Student: The target is the bacterial ribonuclease VapC: MYLLDTNVVSDVERRLPKPTAWLASVDPASVNLSVITLGEIERGIVELRKVDSGKATRLDLWLRELRRDNADRILAITEEVALVWGRITAGRTRGSADTLIAATALVHDLILVTRNVADFEGTGVTVLNPWEI

The starting design is a 63-residue minibinder: LEELKRELKEEFDEFSEAFRERVREYAERYGPEAAAGVAYLAWALQRRMRRAFDEFMDELDEL

Co-folded model of the target and the binder:
Amino acid sequence: MYLLDTNVVSDVERRLPKPTAWLASVDPASVNLSVITLGEIERGIVELRKVDSGKATRLDLWLRELRRDNADRILAITEEVALVWGRITAGRTRGSADTLIAATALVHDLILVTRNVADFEGTGVTVLNPWEI
Amino acid sequence: LEELKRELKEEFDEFSEAFRERVREYAERYGPEAAAGVAYLAWALQRRMRRAFDEFMDELDEL
Repeated sequence: MYLLDTNVVSDVERRLPKPTAWLASVDPASVNLSVITLGEIERGIVELRKVDSGKATRLDLWLRELRRDNADRILAITEEVALVWGRITAGRTRGSADTLIAATALVHDLILVTRNVADFEGTGVTVLNPWEI
Repeated sequence: LEELKRELKEEFDEFSEAFRERVREYAERYGPEAAAGVAYLAWALQRRMRRAFDEFMDELDEL
């Protein structure tokens, strides 16, 4: 079972070959998303609207379709996730969106799919880089 | 009803795997760059098929 980080979702939206081929090769029911990823994409859409409102509108429609098609596999930040997040960020720079996604993967025993493997060192999360398979 | 649901789920899962296998074969033959568009569309279709199938199964539970 997998959890996608935000950059992988964006890479697939852009149809980049390797992450898209990997995602096409796995059962959609095995793929989860974090509410944090939805928030990060929404933030990017809001910023993009200032520069290219047409593209921002297309991405907004794409995000709505993604949410609809994956509604039962969008994982919330629960109390348990928040506690794990506190543990993995203790004694370090304050946590970021990346560490909340890592905590979600740990709670649900998911493989985190990311190209930025180094960003998750020391968290204990299992990672897979679709660019390197 | 439960046996029907189980049988239909098995058929759907088998079809879905065969579908992914065919797309994988295409990407292996022509490379991921040439297959990127097909792979994206295949992924998008599989999402929609999974969602539609799950809705059907939920509707069966309401009978």

How does it sit?

Tutor: All structures here are modelled, so every effect on binding is a prediction, not a measurement. The binder's second helix makes most contacts. Its P32, E33 and A36 meet target P17, while Y40 and W43 lie against target V12 and its surroundings. Q46 hydrogen-bonds to the backbone of target A24, and R47 and R48 pair with target D69 and E65, respectively. From the first helix, R20 rests on target S25, V26 and D27.

Student: Binder R48 forms a salt bridge with target E65. Does R48S strengthen the hold?

Tutor: No, predicted binding stays roughly where it was. Serine loses the bridge and only grazes target D69, suggesting the bridge adds little.

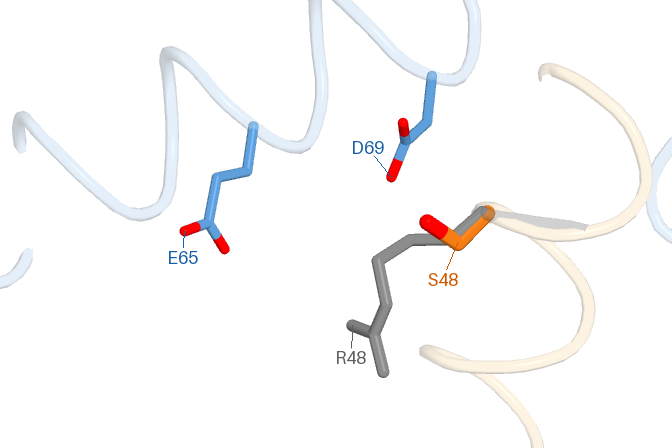
R48S near target E65 and D69, with the old side chain gray, the new one orange and target residues blue. These views use one predicted model apiece and draw its polar contacts as dashes; some don't hold up in repeat predictions, and the text doesn't count them.

Student: And the verdict on R48Q, replacing the same bridging arginine?

Tutor: Neutral, as modelled. Glutamine also just brushes target D69, so the starting design stays.

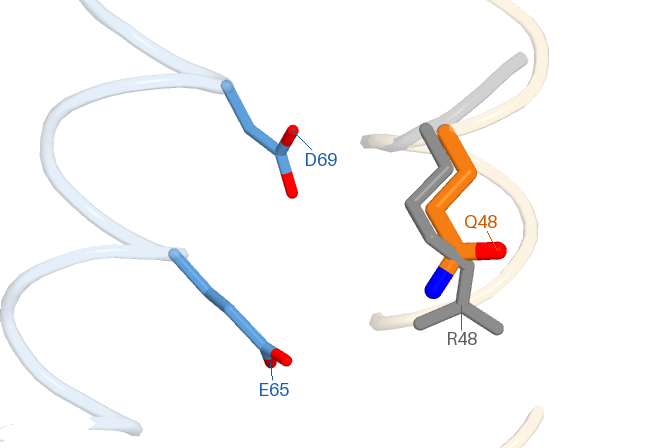
R48Q with target E65 and D69.

Student: R20 lies along target S25, V26 and D27. Which way does R20P move binding?

Tutor: Sharply downward in the prediction, with no reliable placement of the binder. Proline removes the long side chain and may also disrupt the helix.

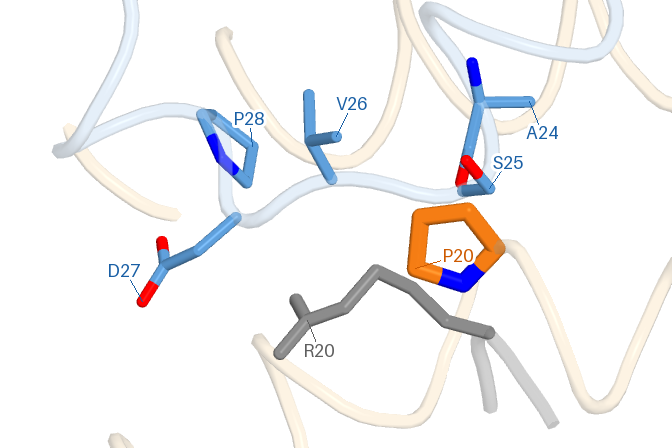
R20P laid onto the earlier design's pose, beside target A24 through P28.

Student: A36 touches target P17. How does A36F rank against the running best?

Tutor: Below it in predicted binding. The pose is uncertain, but the ring may be too bulky here.

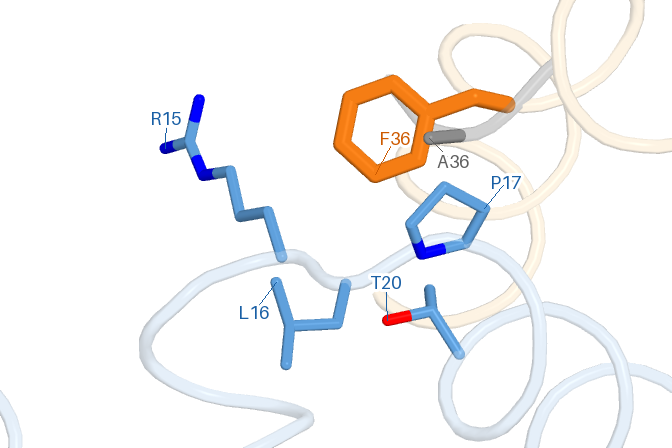
A36F with target R15, L16, P17 and T20.

Student: E33 meets target P17, R50 skims target D27 and A29, and R51 touches target D69 and bonds to the backbone of target R68. Is E33L/R50H/R51Y likely to be stickier?

Tutor: No, it is predicted to be less sticky. With three changes and no dependable pose, the cause is unclear.

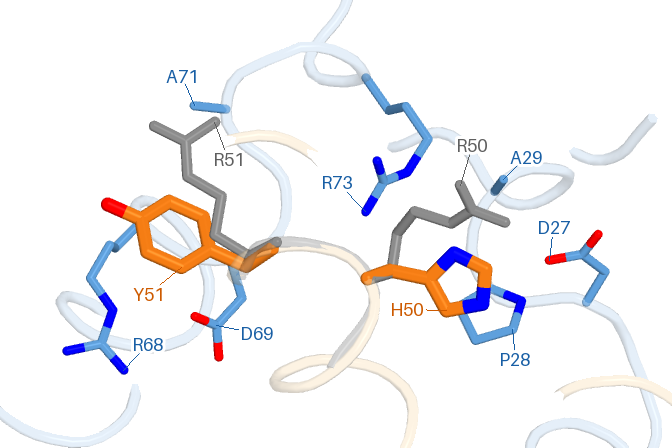
R51Y and R50H with target D27, A29, R68 and D69.

Student: A36 touches target P17, W43 covers target V12, L23, A24 and L66, and R47 pairs with target D69. Does A36V/W43A/R47F strengthen the hold?

Tutor: Yes, predicted binding strengthens greatly, making this the running best. V36 reaches target R15, P17 and T20, A43 keeps target L23 and A24, and F47 settles against target L23, P28, V31 and N70. Removing tryptophan may let phenylalanine reach this largely nonpolar patch, though no single change can take the credit.

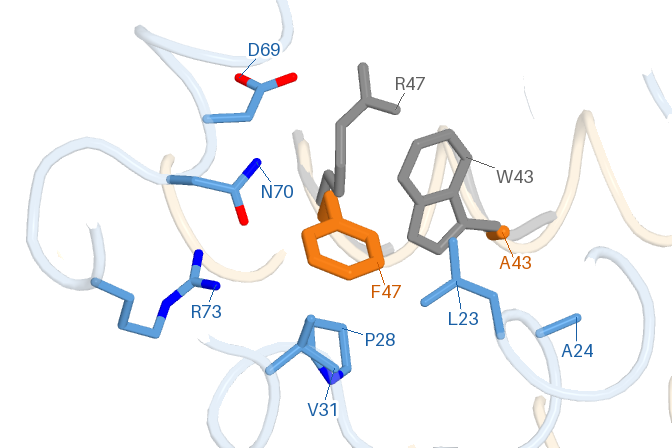
R47F and W43A with target L23, A24, P28, V31, D69 and N70.

Student: E33 still rests on target P17. Verdict on E33N?

Tutor: Predicted to be neutral, and not kept. Asparagine hardly reaches target P17, while binder R50 gains contact with target P28 and A29, perhaps compensating.

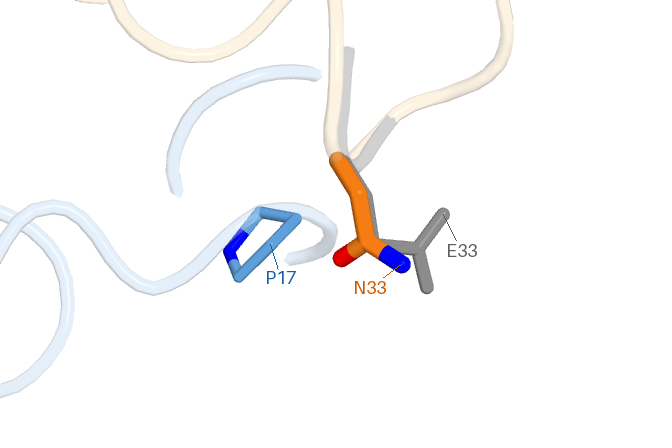
E33N with target P17.

Student: A44 has no lasting target contact. Which way does binding go with A44R?

Tutor: Upward in the model, so it is carried forward. R44 makes no consistent contact either, but binder R48 regains its bridge to target E65, and R50 meets target P28. Any benefit seems indirect.

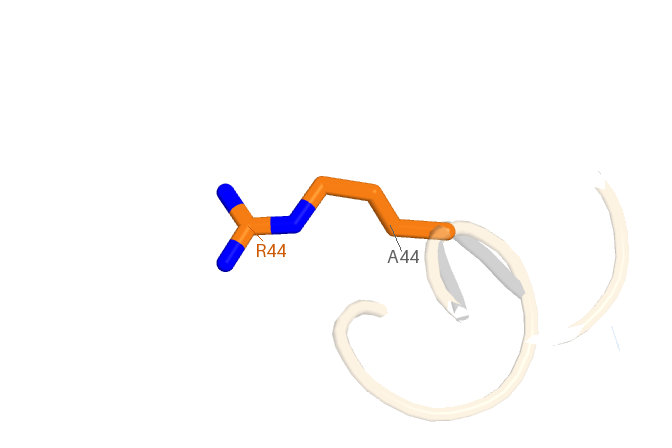
A44R, with no target residue close enough to draw.

Student: R20 spans target S25, V26 and D27. Where does R20K rank?

Tutor: Far below the running best in predicted binding. Lysine keeps only target S25, and binder Q46 loses target P28. Positive charge alone seems insufficient; arginine's reach and broad, flat tip may matter.

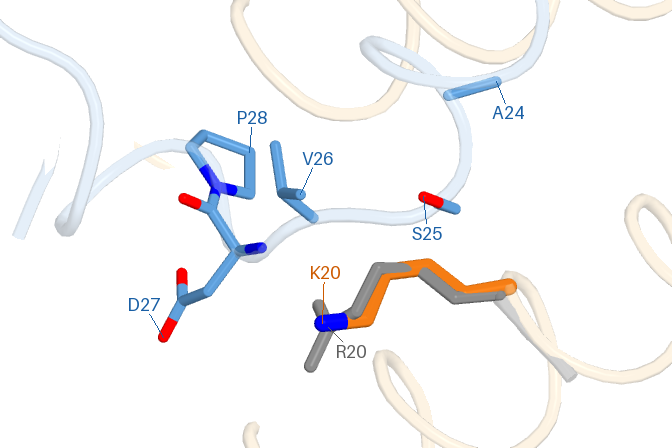
R20K with target A24 through P28.

Student: Binder R24 and R51 bond to the backbone at target S25 and R68, respectively, and A39 touches target T20. Is R24N/A39Y/R51E likely to be stickier?

Tutor: No, it is expected to be far less sticky. Both hydrogen bonds vanish, Y39 spreads over target T20, A21 and A24, and E51 lies against target D69, near the negative target D72. Lost bonds, crowding and repulsion could all contribute.

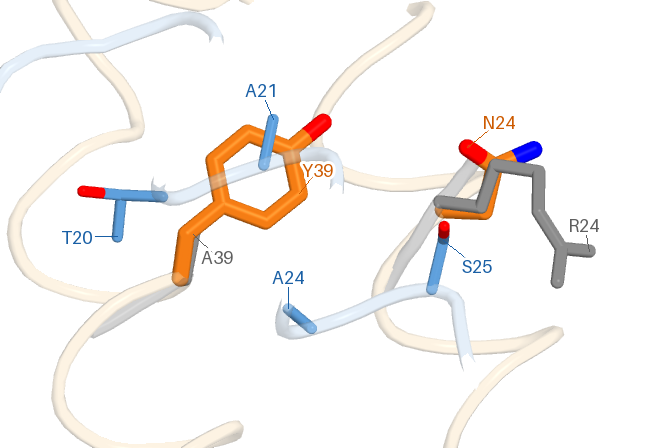
A39Y and R24N with target T20, A21, A24 and S25.

Student: Back at the arginine on target S25 through D27, does R20N strengthen binding?

Tutor: No, computed binding gets much weaker. Asparagine only skims target A24, V26 and D27, and binder Q46 loses its backbone bond to target A24. Again, reach seems important.

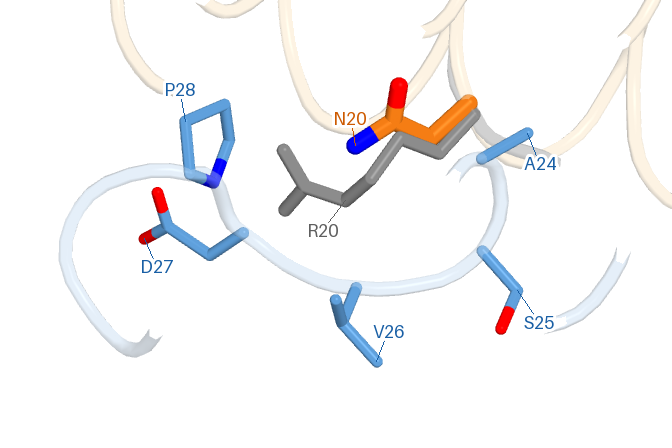
R20N with target A24 through P28.

Student: Binder A27 makes no regular contact with the target. Verdict on A27V?

Tutor: Beneficial in the prediction, and it joins the running best. Valine lightly touches target A21, while binder R51 gains target D69 and R20 loses target S25. A small shift in seating may help, but these contacts don't clearly explain the gain.

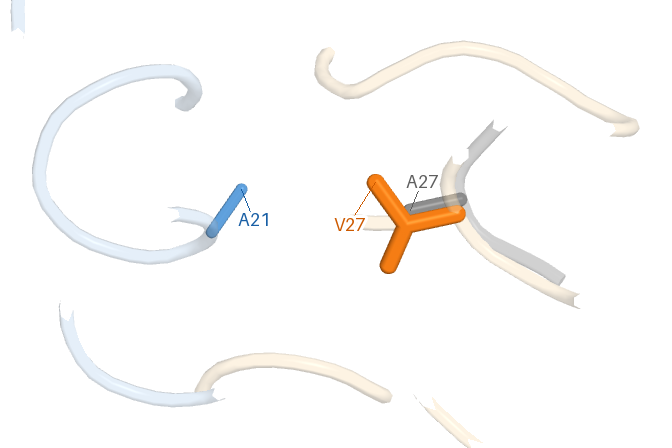
A27V with target A21.

Student: E33 sits against target P17. In which direction does E33I take binding?

Tutor: Steeply downward, as modelled. Isoleucine still touches target P17. Binder R44 now lies near the like-charged target R15, and target D69 loses binder R51 but bridges to binder R48. Since asparagine is tolerated, this position may prefer polarity without needing charge.

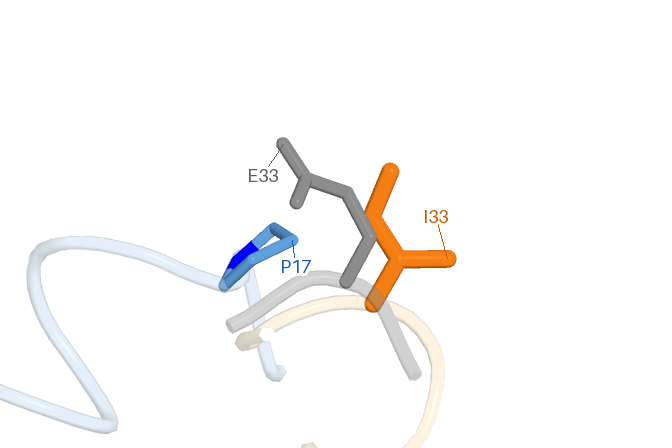
E33I with target P17.

Student: R51 bonds to the backbone of target R68 and leans on target D69. How does R51I rank?

Tutor: Below the running best in predicted binding. Isoleucine keeps target D69, but its side chain cannot donate the hydrogen bond, which probably explains the loss.

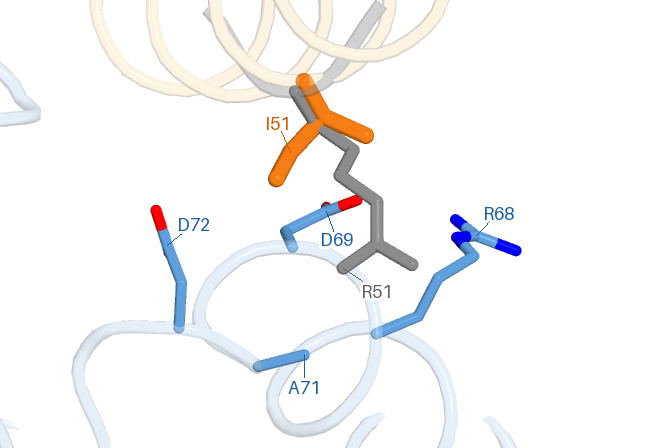
R51I with target R68, D69, A71 and D72.

Student: A39 rests on target T20. Is A39L likely to make the binder stickier?

Tutor: No, less sticky by prediction. Leucine meets target A21 and A24 instead, and binder Y40 also loses target T20, although R50 gains a bridge to target D27. Extra bulk may disturb a close fit between helices.

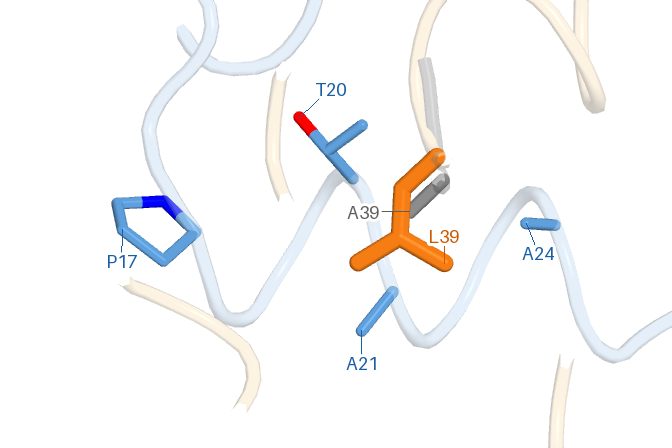
A39L with target P17, T20, A21 and A24.

Student: G37 has no stable contact, R48 pairs with target E65, and R50 touches target P28. Does G37E/R48S/R50Q tighten the hold?

Tutor: No, predicted binding is about the same, and the changes are dropped. E37 bridges to target R15 and Q50 meets target P28 and A29, but S48 loses target E65 and Q46 loses target P28. Gains and losses may cancel, or each may be small.

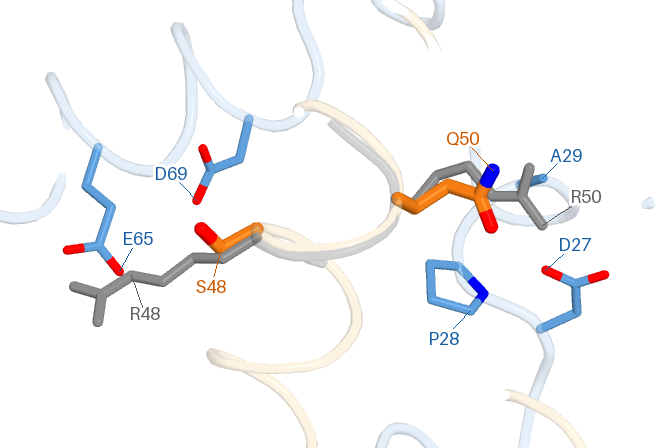
R50Q and R48S with target P28, A29, E65 and D69.

Student: Binder E11 and E25 have no persistent target contacts, while R50 meets target P28. Verdict on E11A/E25R/R50Q?

Tutor: Neutral in the model, so the running best stands. Neither first-helix replacement engages the target, and Q50 covers target P28 and A29, apparently an adequate substitute.

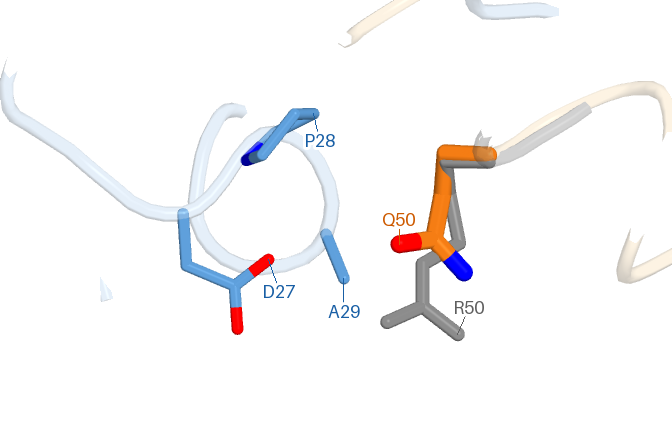
R50Q with target D27, P28 and A29.

Student: R48 bridges to target E65, R50 touches target P28, and binder E62 has no settled contact. Which way does R48S/R50Q/E62R move binding?

Tutor: Neither way appreciably in the prediction, and it isn't kept. S48 grazes target D69, Q50 retains target P28 while Q46 loses it, and R62 stays unengaged. The lost contacts appear dispensable.

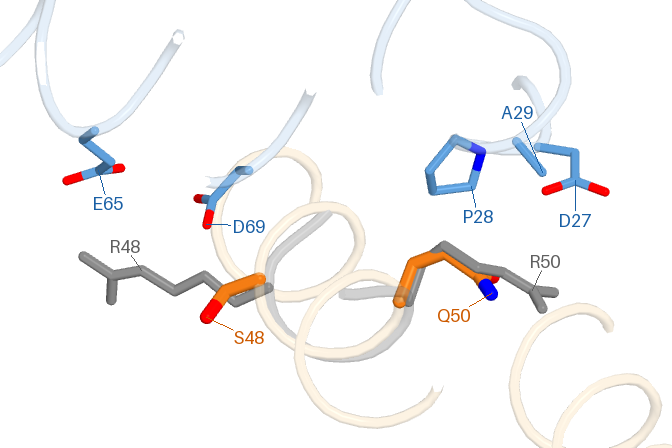
R50Q and R48S with target D27, P28, A29, E65 and D69.

Student: With R48 paired to target E65 in this background, where does R48S alone rank?

Tutor: Level with the running best in predicted binding, so arginine stays. Serine again trades the bridge for a faint touch on target D69. Salt bridges often add little when water competes for both partners, which may apply here.

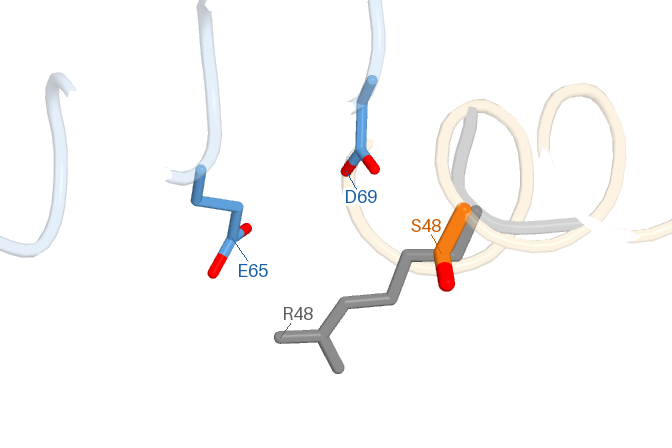
R48S with target E65 and D69.

Student: Which design is best overall?

Tutor: The one carrying A27V/A36V/W43A/A44R/R47F. It has a confidently modelled interface and is predicted to bind far better than the start: LEELKRELKEEFDEFSEAFRERVREYVERYGPEAAVGVAYLAARLQFRMRRAFDEFMDELDEL

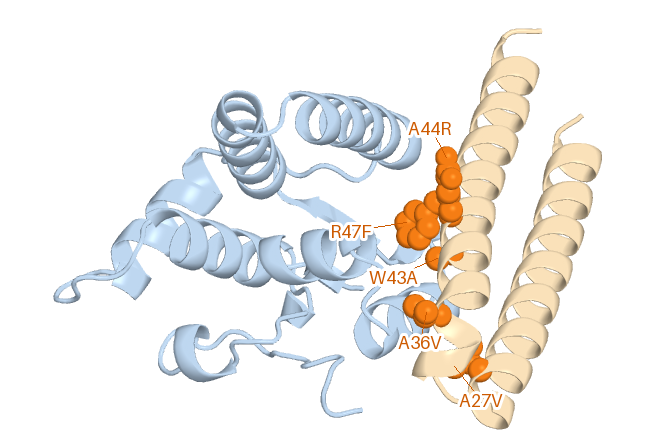
The final complex, with the target pale blue, the binder pale orange and side chains that differ from the start as orange spheres.

Student: What does this target want from a binder?

Tutor: The predictions favor a closely fitting helix with V36, A43 and F47 as a set, placing the aromatic ring against target L23, P28 and V31. Binder Y40 and Q46 also line the interface, though neither is varied. They favor arginine at binder position 20, along target V26 and D27, and at 51, bonding to the backbone of target R68. Position 33 does best polar and 39 small, while V27 and R44 help with little direct contact. Positions 48 and 50 appear tolerant of the smaller polar residues tried. The changes to avoid are shorter side chains or proline at 20, a nonpolar residue at 33, a large ring at 36, bulk at 39 and loss of the hydrogen bond at 51.